The target is a Knr4/Smi1-like domain-containing protein from Pseudomonadota.

Target sequence: MDSMNIEALKQILQSWINEGYAEGELSVEPEWYVLWHPEEIEEINRDYQLPEYAPGFLTFGGNGGGELLVVNDVGEVFYLPSIGMAPDTAIKIASNLQEFKEYMQ

Starting nanobody, numbered sequentially along its chain: EVQLVESGGGVVQPGGSLRLSCAASGFIARVIEQYWYRQAAGIERELIASISYRGKAEYADSVKGRFTISRDNSENTMYLQMNSLRAEDTGLYYCVKFIREDDESTRLKSVWGQGTLVTVSS

Structure prediction before any mutation:
């Protein structure tokens, strides 16, 4: 699996949920996380219009404060605003989802 | 089951004001985020305002300074105050909430209203 896609993301999210992660503090900006459920990822990405406004990104969570946690097609992790969303608004916070997992409390 | 009902749409002249309401029915264990979208005929819908569960509001540049999102937690109602309306604000306005319906589920659910029509014409 050389790229991040929706099915890989669902499996990772399911694994995290099985380990007891749902929401909590992040040790980095944006300082809080709420994970989307794997069964809802496709709908949530469509509802936030990521294919239109941030192509190449998939949202897997949010911070409850208007920012989305997203992963790009090579597995790098960012946050970006839900309103005014564009690829250049993304701020990198981890090189991959396993590194991001270390920030979740 | 949670349902959202928008109200307050109507016909108004340019420069006028309208206040939209979004009332929820049914039980909501937790509201994660709440939004207003709008859609003009033949155009992709636009996310124009959000309010977080902590009360932080954000706005699209197209409405910033003219629209204000708010909520009444005791009545489970969200509002959109629209001032200085322009013809380009014409469209169908939807409220959306991302919620958990019960305390024991990690599942989030997006719930959409049917929309309320706003027409700005001279």

All structures and binding effects described here are computed predictions that only experiment could confirm.

## Candidate 1: R30M and Y53L

With R30M in CDR1 and Y53L in CDR2, predicted binding is impaired relative to the starting design. The substitutions replace a positive charge and an aromatic ring with aliphatic side chains. Neither design can be placed reliably on the target, so contacts cannot explain the difference. The starting design remains the running best.

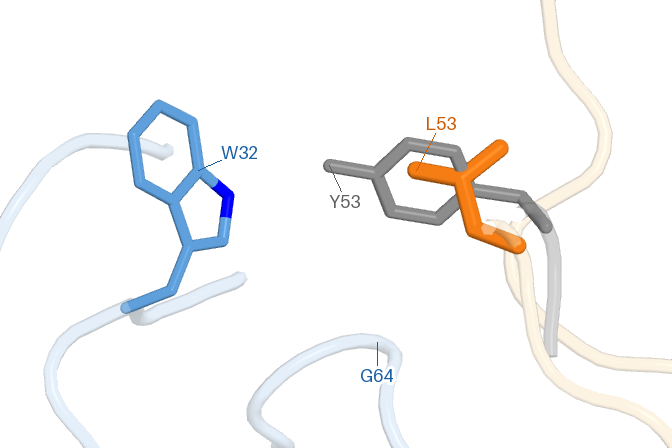
Y53L near target W32 and G64, with the old side chain in gray, the new one in orange and target residues in blue. The close-ups each come from a single predicted structure, whose polar contacts are dashed; the text goes by what most predictions agree on, which may be fewer bonds.

## Candidate 2: Y53F and F98L

In the Y53F/F98L variant, predicted recognition of the target is improved over the running best. A credible complex now emerges, in which F53 of CDR2 lies against target W32, V34 and G64, and L98 of CDR3 rests on target W36. Both nonpolar side chains suit these largely hydrophobic partners, although their contributions cannot be separated. Both substitutions are carried forward.

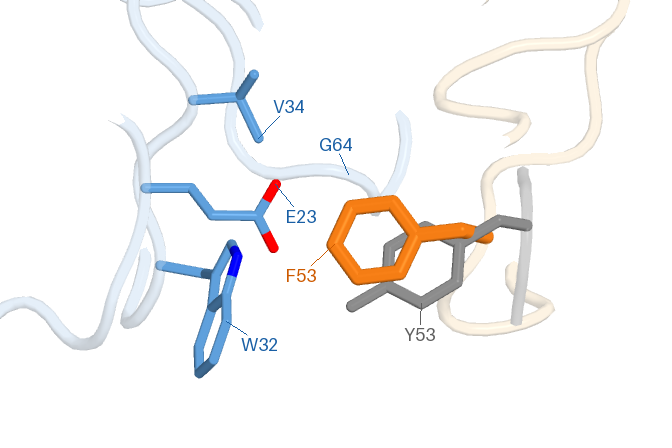
Y53F with target E23, W32, V34 and G64.

## Candidate 3: K109R

The K109R variant shows essentially unchanged binding in the prediction. In CDR3, K109 has no consistent partner, and arginine only grazes target E40. The charge is conserved and little contact is added, which probably accounts for the neutral result. Lysine stays.

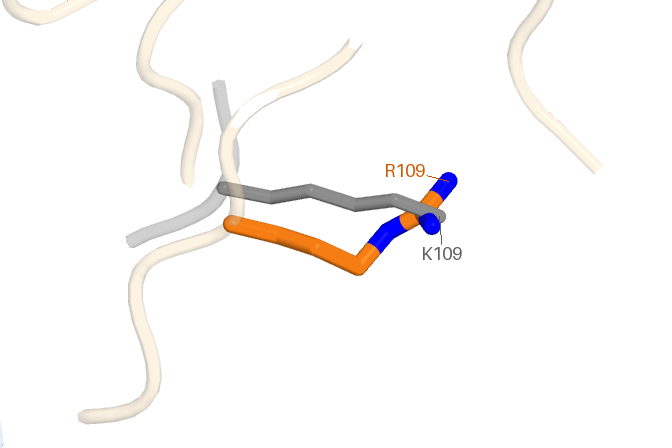
K109R, with no target residue close enough to be drawn.

## Candidate 4: Y59P and R100P

Under Y59P and R100P, predicted binding is severely impaired. Previously, Y59 of CDR2 brushes target I83 and R100 of CDR3 forms a salt bridge with target E23; afterwards, the binder has no dependable placement. Proline restricts the backbone and lacks an amide hydrogen, so either substitution could distort the binding surface. Neither is kept.

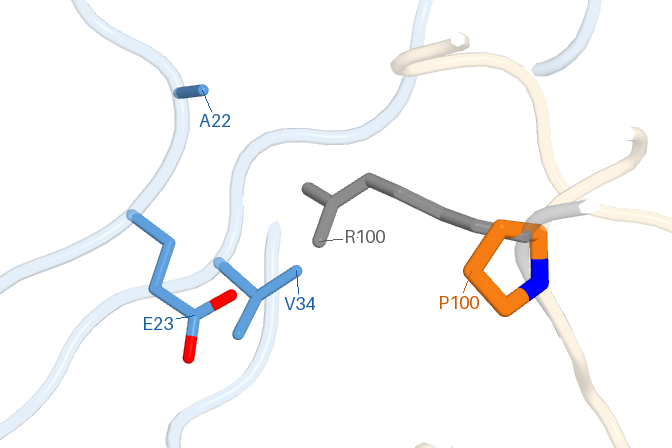
R100P with target A22, E23 and V34.

## Candidate 5: L108V

In the L108V variant, modelled recognition is greatly improved over the running best. This CDR3 position contacts target W36 both before and after, but other contacts shift. Framework R45 gains hydrogen bonds to the backbone of target R46 and D47, and framework L47 settles against target S82. Meanwhile, binder K56 loses its contact with target G65 and its salt bridge to target E67.

The shorter side chain may let the nanobody seat differently, bringing its framework into play. L108V joins the running best.

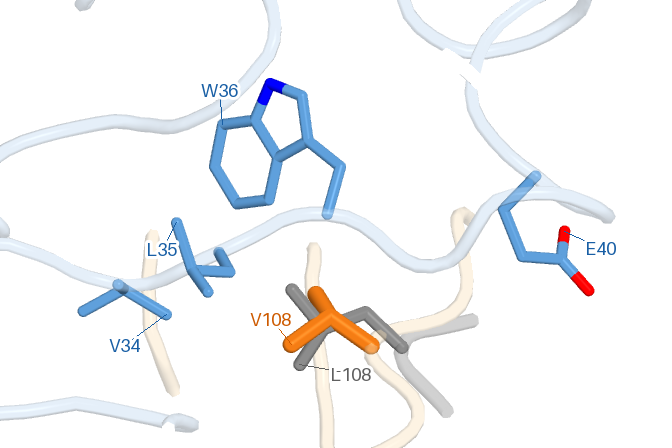
L108V with target V34, L35, W36 and E40.

## Candidate 6: E58R

The E58R variant shows about the same computed binding. In CDR2, E58 only skims target I83, whereas arginine hydrogen-bonds to the backbone of target G65, lies against target G66 and pairs with target E67. The cost of desolvating and ordering a long, charged side chain may offset these new contacts. The substitution is not adopted.

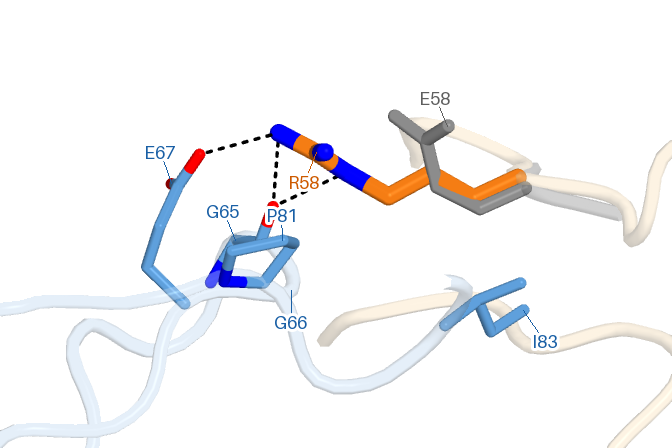
E58R with target G65, G66, E67, P81 and I83.

## Candidate 7: Y35W and L98A

With Y35W and L98A, binding is predicted to be strongly impaired. Y35 of CDR1 both lies against target Y48 and hydrogen-bonds to it; tryptophan keeps only the packing. Binder L98 touches target W36 and Y48, while alanine holds on to neither. Binder S52 and K109 gain contacts, but binder R45 loses its bond to target R46.

A missing hydrogen bond and a gap beside the aromatic rings are both plausible causes, and the pair does not distinguish them. Y35 and L98 stay.

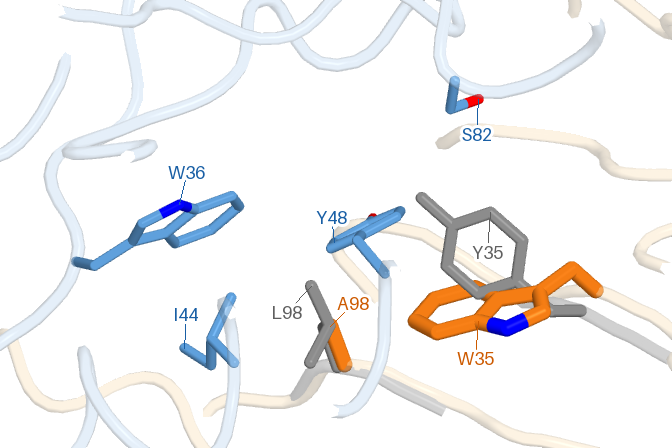
Y35W and L98A with target W36, I44, Y48 and S82.

## Candidate 8: S50Y and R107L

In the S50Y/R107L variant, predicted recognition is poorer than in the running best. S50 of CDR2 lightly touches target S82 and I83, whereas tyrosine packs against target G65, G66 and I83 and hydrogen-bonds to the target's G64–G66 backbone. In CDR3, leucine keeps the contacts of R107 with target H37 and E40 but gives up the salt bridges to target E39 and E40.

Losing a positive charge beside this acidic helix may be costly. Alternatively, the bulky tyrosine may displace CDR2, where S52, F53 and R54 all lose contacts. Both substitutions are dropped.

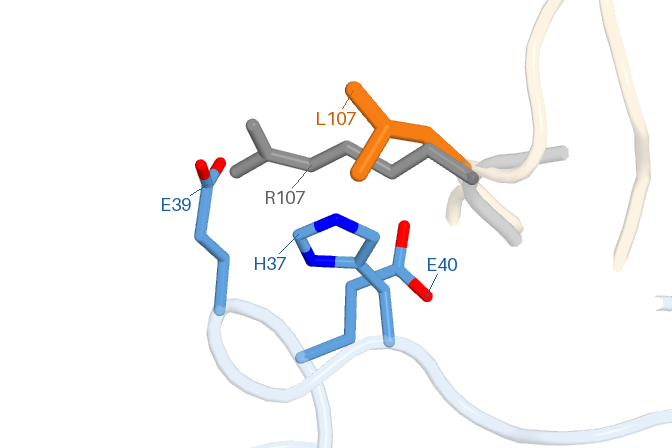
R107L with target H37, E39 and E40.

## Candidate 9: F53H

The F53H variant shows poorer predicted binding. Phenylalanine rests on target W32 and G64, but histidine only grazes the glycine. Neighboring binder residues also let go: S52 leaves target G65, and R54 loses hydrogen bonds to the backbone of target N63 and G64. The smaller, more polar ring appears less able to hold CDR2 in place, and F53 stays.

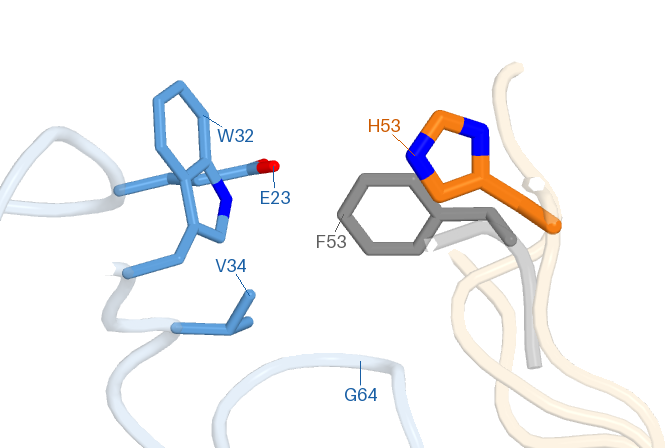
F53H with target E23, W32, V34 and G64.

## Candidate 10: E33D

Under E33D, computed binding is preserved. E33 of CDR1 makes only glancing contact with target Y48 and the target's G64–G66 glycine loop, while aspartate hydrogen-bonds to that tyrosine. Either acidic side chain seems to fit, and the running best keeps glutamate.

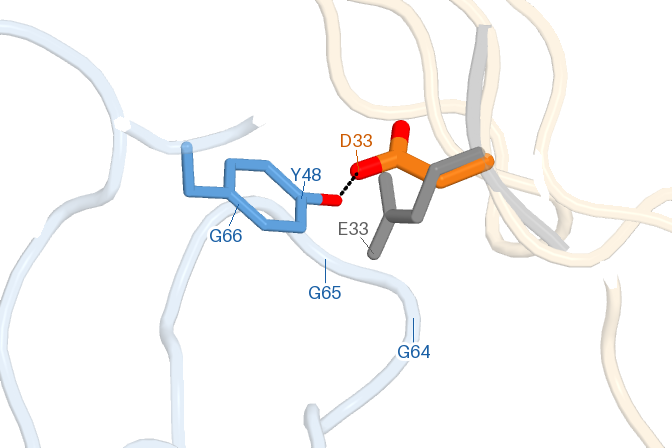
E33D with target Y48, G64, G65 and G66.

## Candidate 11: R100Y

In the R100Y variant, predicted recognition roughly equals that of the running best. The salt bridge to target E23 becomes a hydrogen bond, and binder K109 gains contact with target E40. A positive charge therefore appears unnecessary at position 100, but with no clear gain, arginine stays.

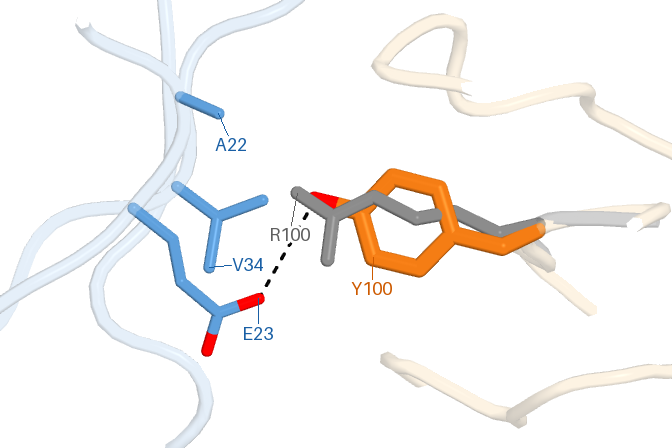
R100Y with target A22, E23 and V34.

## Candidate 12: E33R

The E33R variant shows much poorer modelled binding. In place of the light contacts of glutamate, arginine presses on the target's glycine loop and hydrogen-bonds to target Y48, S82 and the G65 backbone. However, binder S52 and R54 lose contacts with that loop, and binder E58 comes close to the like-charged target E67.

Since aspartate is tolerated here, the added bulk or reversed charge probably disturbs the surrounding interface. E33R is rejected.

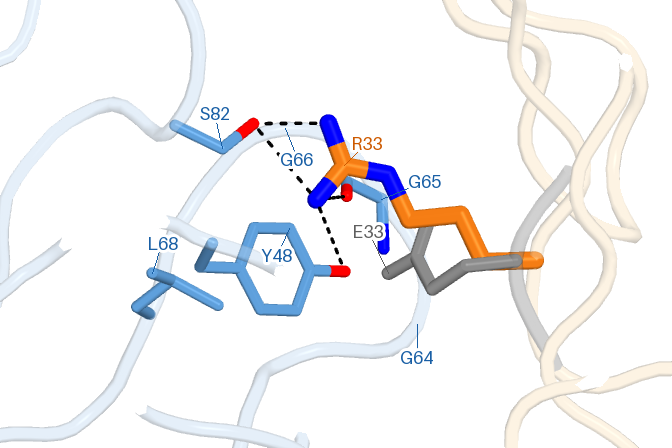
E33R with target Y48, G64, G65, G66, L68 and S82.

## Candidate 13: V108I

With V108I, predicted binding is impaired. Both residues contact target W36, and binder T106 even gains contact with target I17, so the contacts alone do not explain the loss. Valine outperforms both leucine and isoleucine, which suggests limited room for an extra carbon. V108 stays.

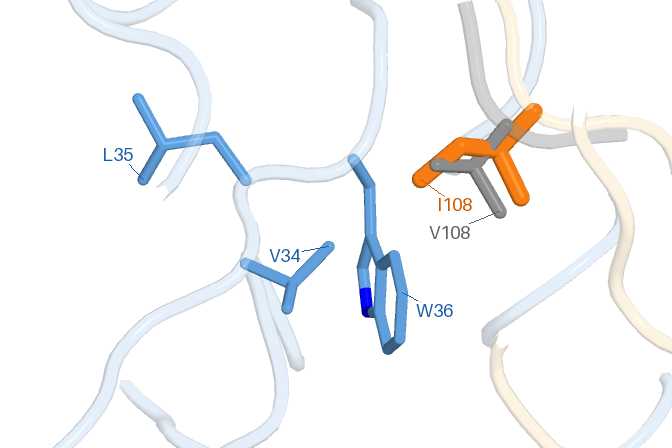
V108I with target V34, L35 and W36.

## Candidate 14: K109Y

In the K109Y variant, computed recognition is far poorer than in the running best. Tyrosine lies against target E40, which lysine only brushes, and binder L47, T106 and S110 gain contacts. Yet binder R45 loses its hydrogen bonds to the backbone of target R46 and D47, and binder R107 no longer packs against target E39. The ring may shift the nanobody along this helix at the expense of more valuable interactions. K109 is retained.

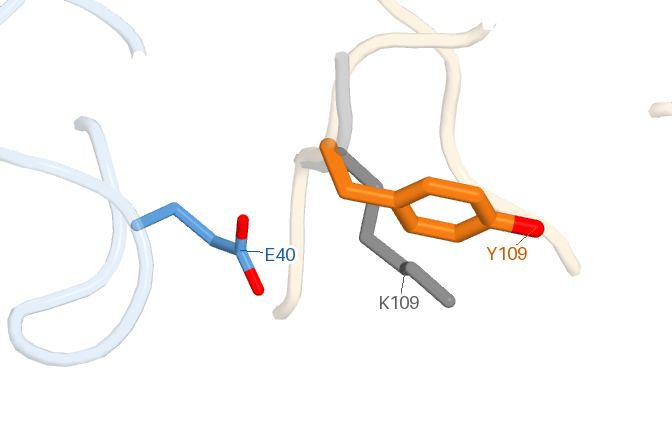
K109Y with target E40.

## Candidate 15: S110L

The S110L variant shows better predicted binding. Serine at this CDR3 position hydrogen-bonds to target D47, whereas leucine nestles among target I44, D47 and Y48. Covering this partly hydrophobic helix face is probably worth more than the small polar contact.

The framework adjusts too. Binder E44 and R45 gain hydrogen bonds to target Q49 and Y53, respectively, while binder Y37 and R45 lose those to target D47 and R46. S110L is carried forward.

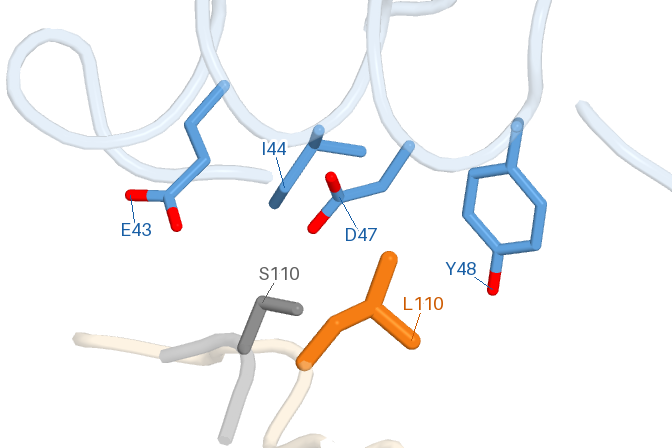
S110L with target E43, I44, D47 and Y48.

## Candidate 16: R100G and L110I

Under R100G and L110I, modelled binding is impaired. Glycine removes the salt bridge to target E23, and isoleucine keeps contact with target I44 and Y48 but not D47. Binder I32 and E44 also lose contacts with target V34 and Q49, respectively. A more flexible CDR3, a poorer fit of the β-branched isoleucine, or both could be responsible. Neither substitution is kept.

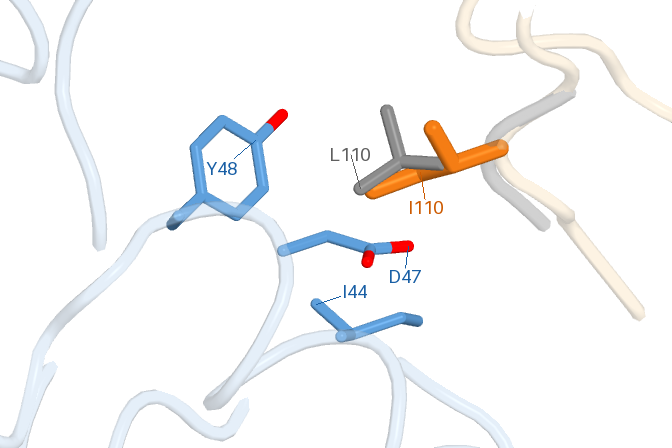
L110I with target I44, D47 and Y48.

## Candidate 17: R100T

In the R100T variant, predicted recognition is about equal to that of the running best. Threonine gives up the salt bridge to target E23 and finds no lasting partner. The bridge thus seems to contribute little, and its loss alone is unlikely to explain candidates 4 and 16. R100 stays.

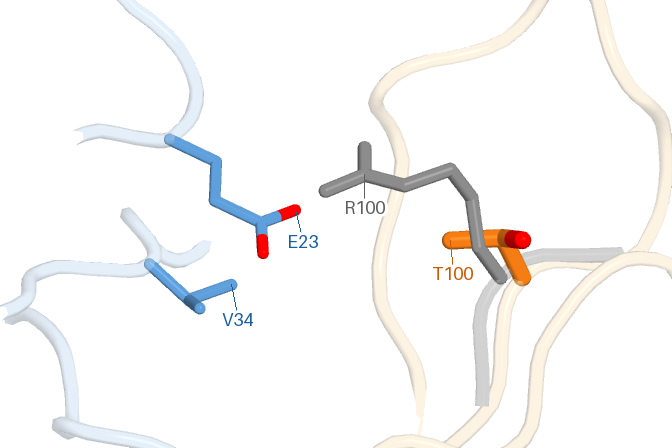
R100T with target E23 and V34.

## The final design

The best design overall is candidate 15, which carries Y53F, F98L, L108V and S110L. It has a confidently modelled interface and is predicted to bind far better than the starting nanobody.

Final sequence: EVQLVESGGGVVQPGGSLRLSCAASGFIARVIEQYWYRQAAGIERELIASISFRGKAEYADSVKGRFTISRDNSENTMYLQMNSLRAEDTGLYYCVKLIREDDESTRVKLVWGQGTLVTVSS

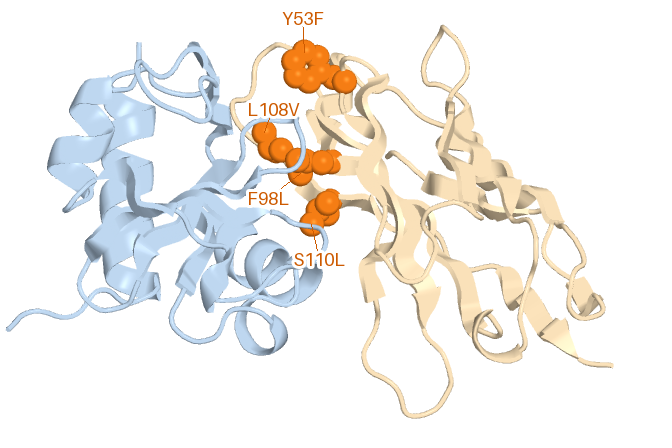
The final complex, with the target in pale blue, the binder in pale orange and the side chains that differ from the start as orange spheres.

## What the target wants from a binder

The predictions favor nonpolar CDR3 side chains of closely matched size: L98 and the compact V108 against target W36, and L110 against target I44, D47 and Y48. Phenylalanine is preferred to histidine at binder position 53, although its earlier contact with target W32 is not evident in the final complex.

Around this core, the models favor keeping binder Y35 to hydrogen-bond with target Y48 and binder R107 to pair with target E39 and E40, though the evidence for each comes from a double substitution. The framework also carries part of the interface, with E44, R45 and W112 along the target's D47–Y53 stretch and L47 on target S82 and I83. Binder position 33 accepts either acidic residue, position 58 accepts either charge, and position 100 tolerates arginine, tyrosine or threonine.

The predictions disfavor arginine at binder position 33, leucine or isoleucine at 108, and tyrosine at 109. Paired substitutions also argue for caution with proline at 59 or 100, alanine at 98, tyrosine at 50, glycine at 100 and isoleucine at 110. Overall, they favor side chains that fit the hydrophobic surface without dislodging their neighbors over those that simply add contacts.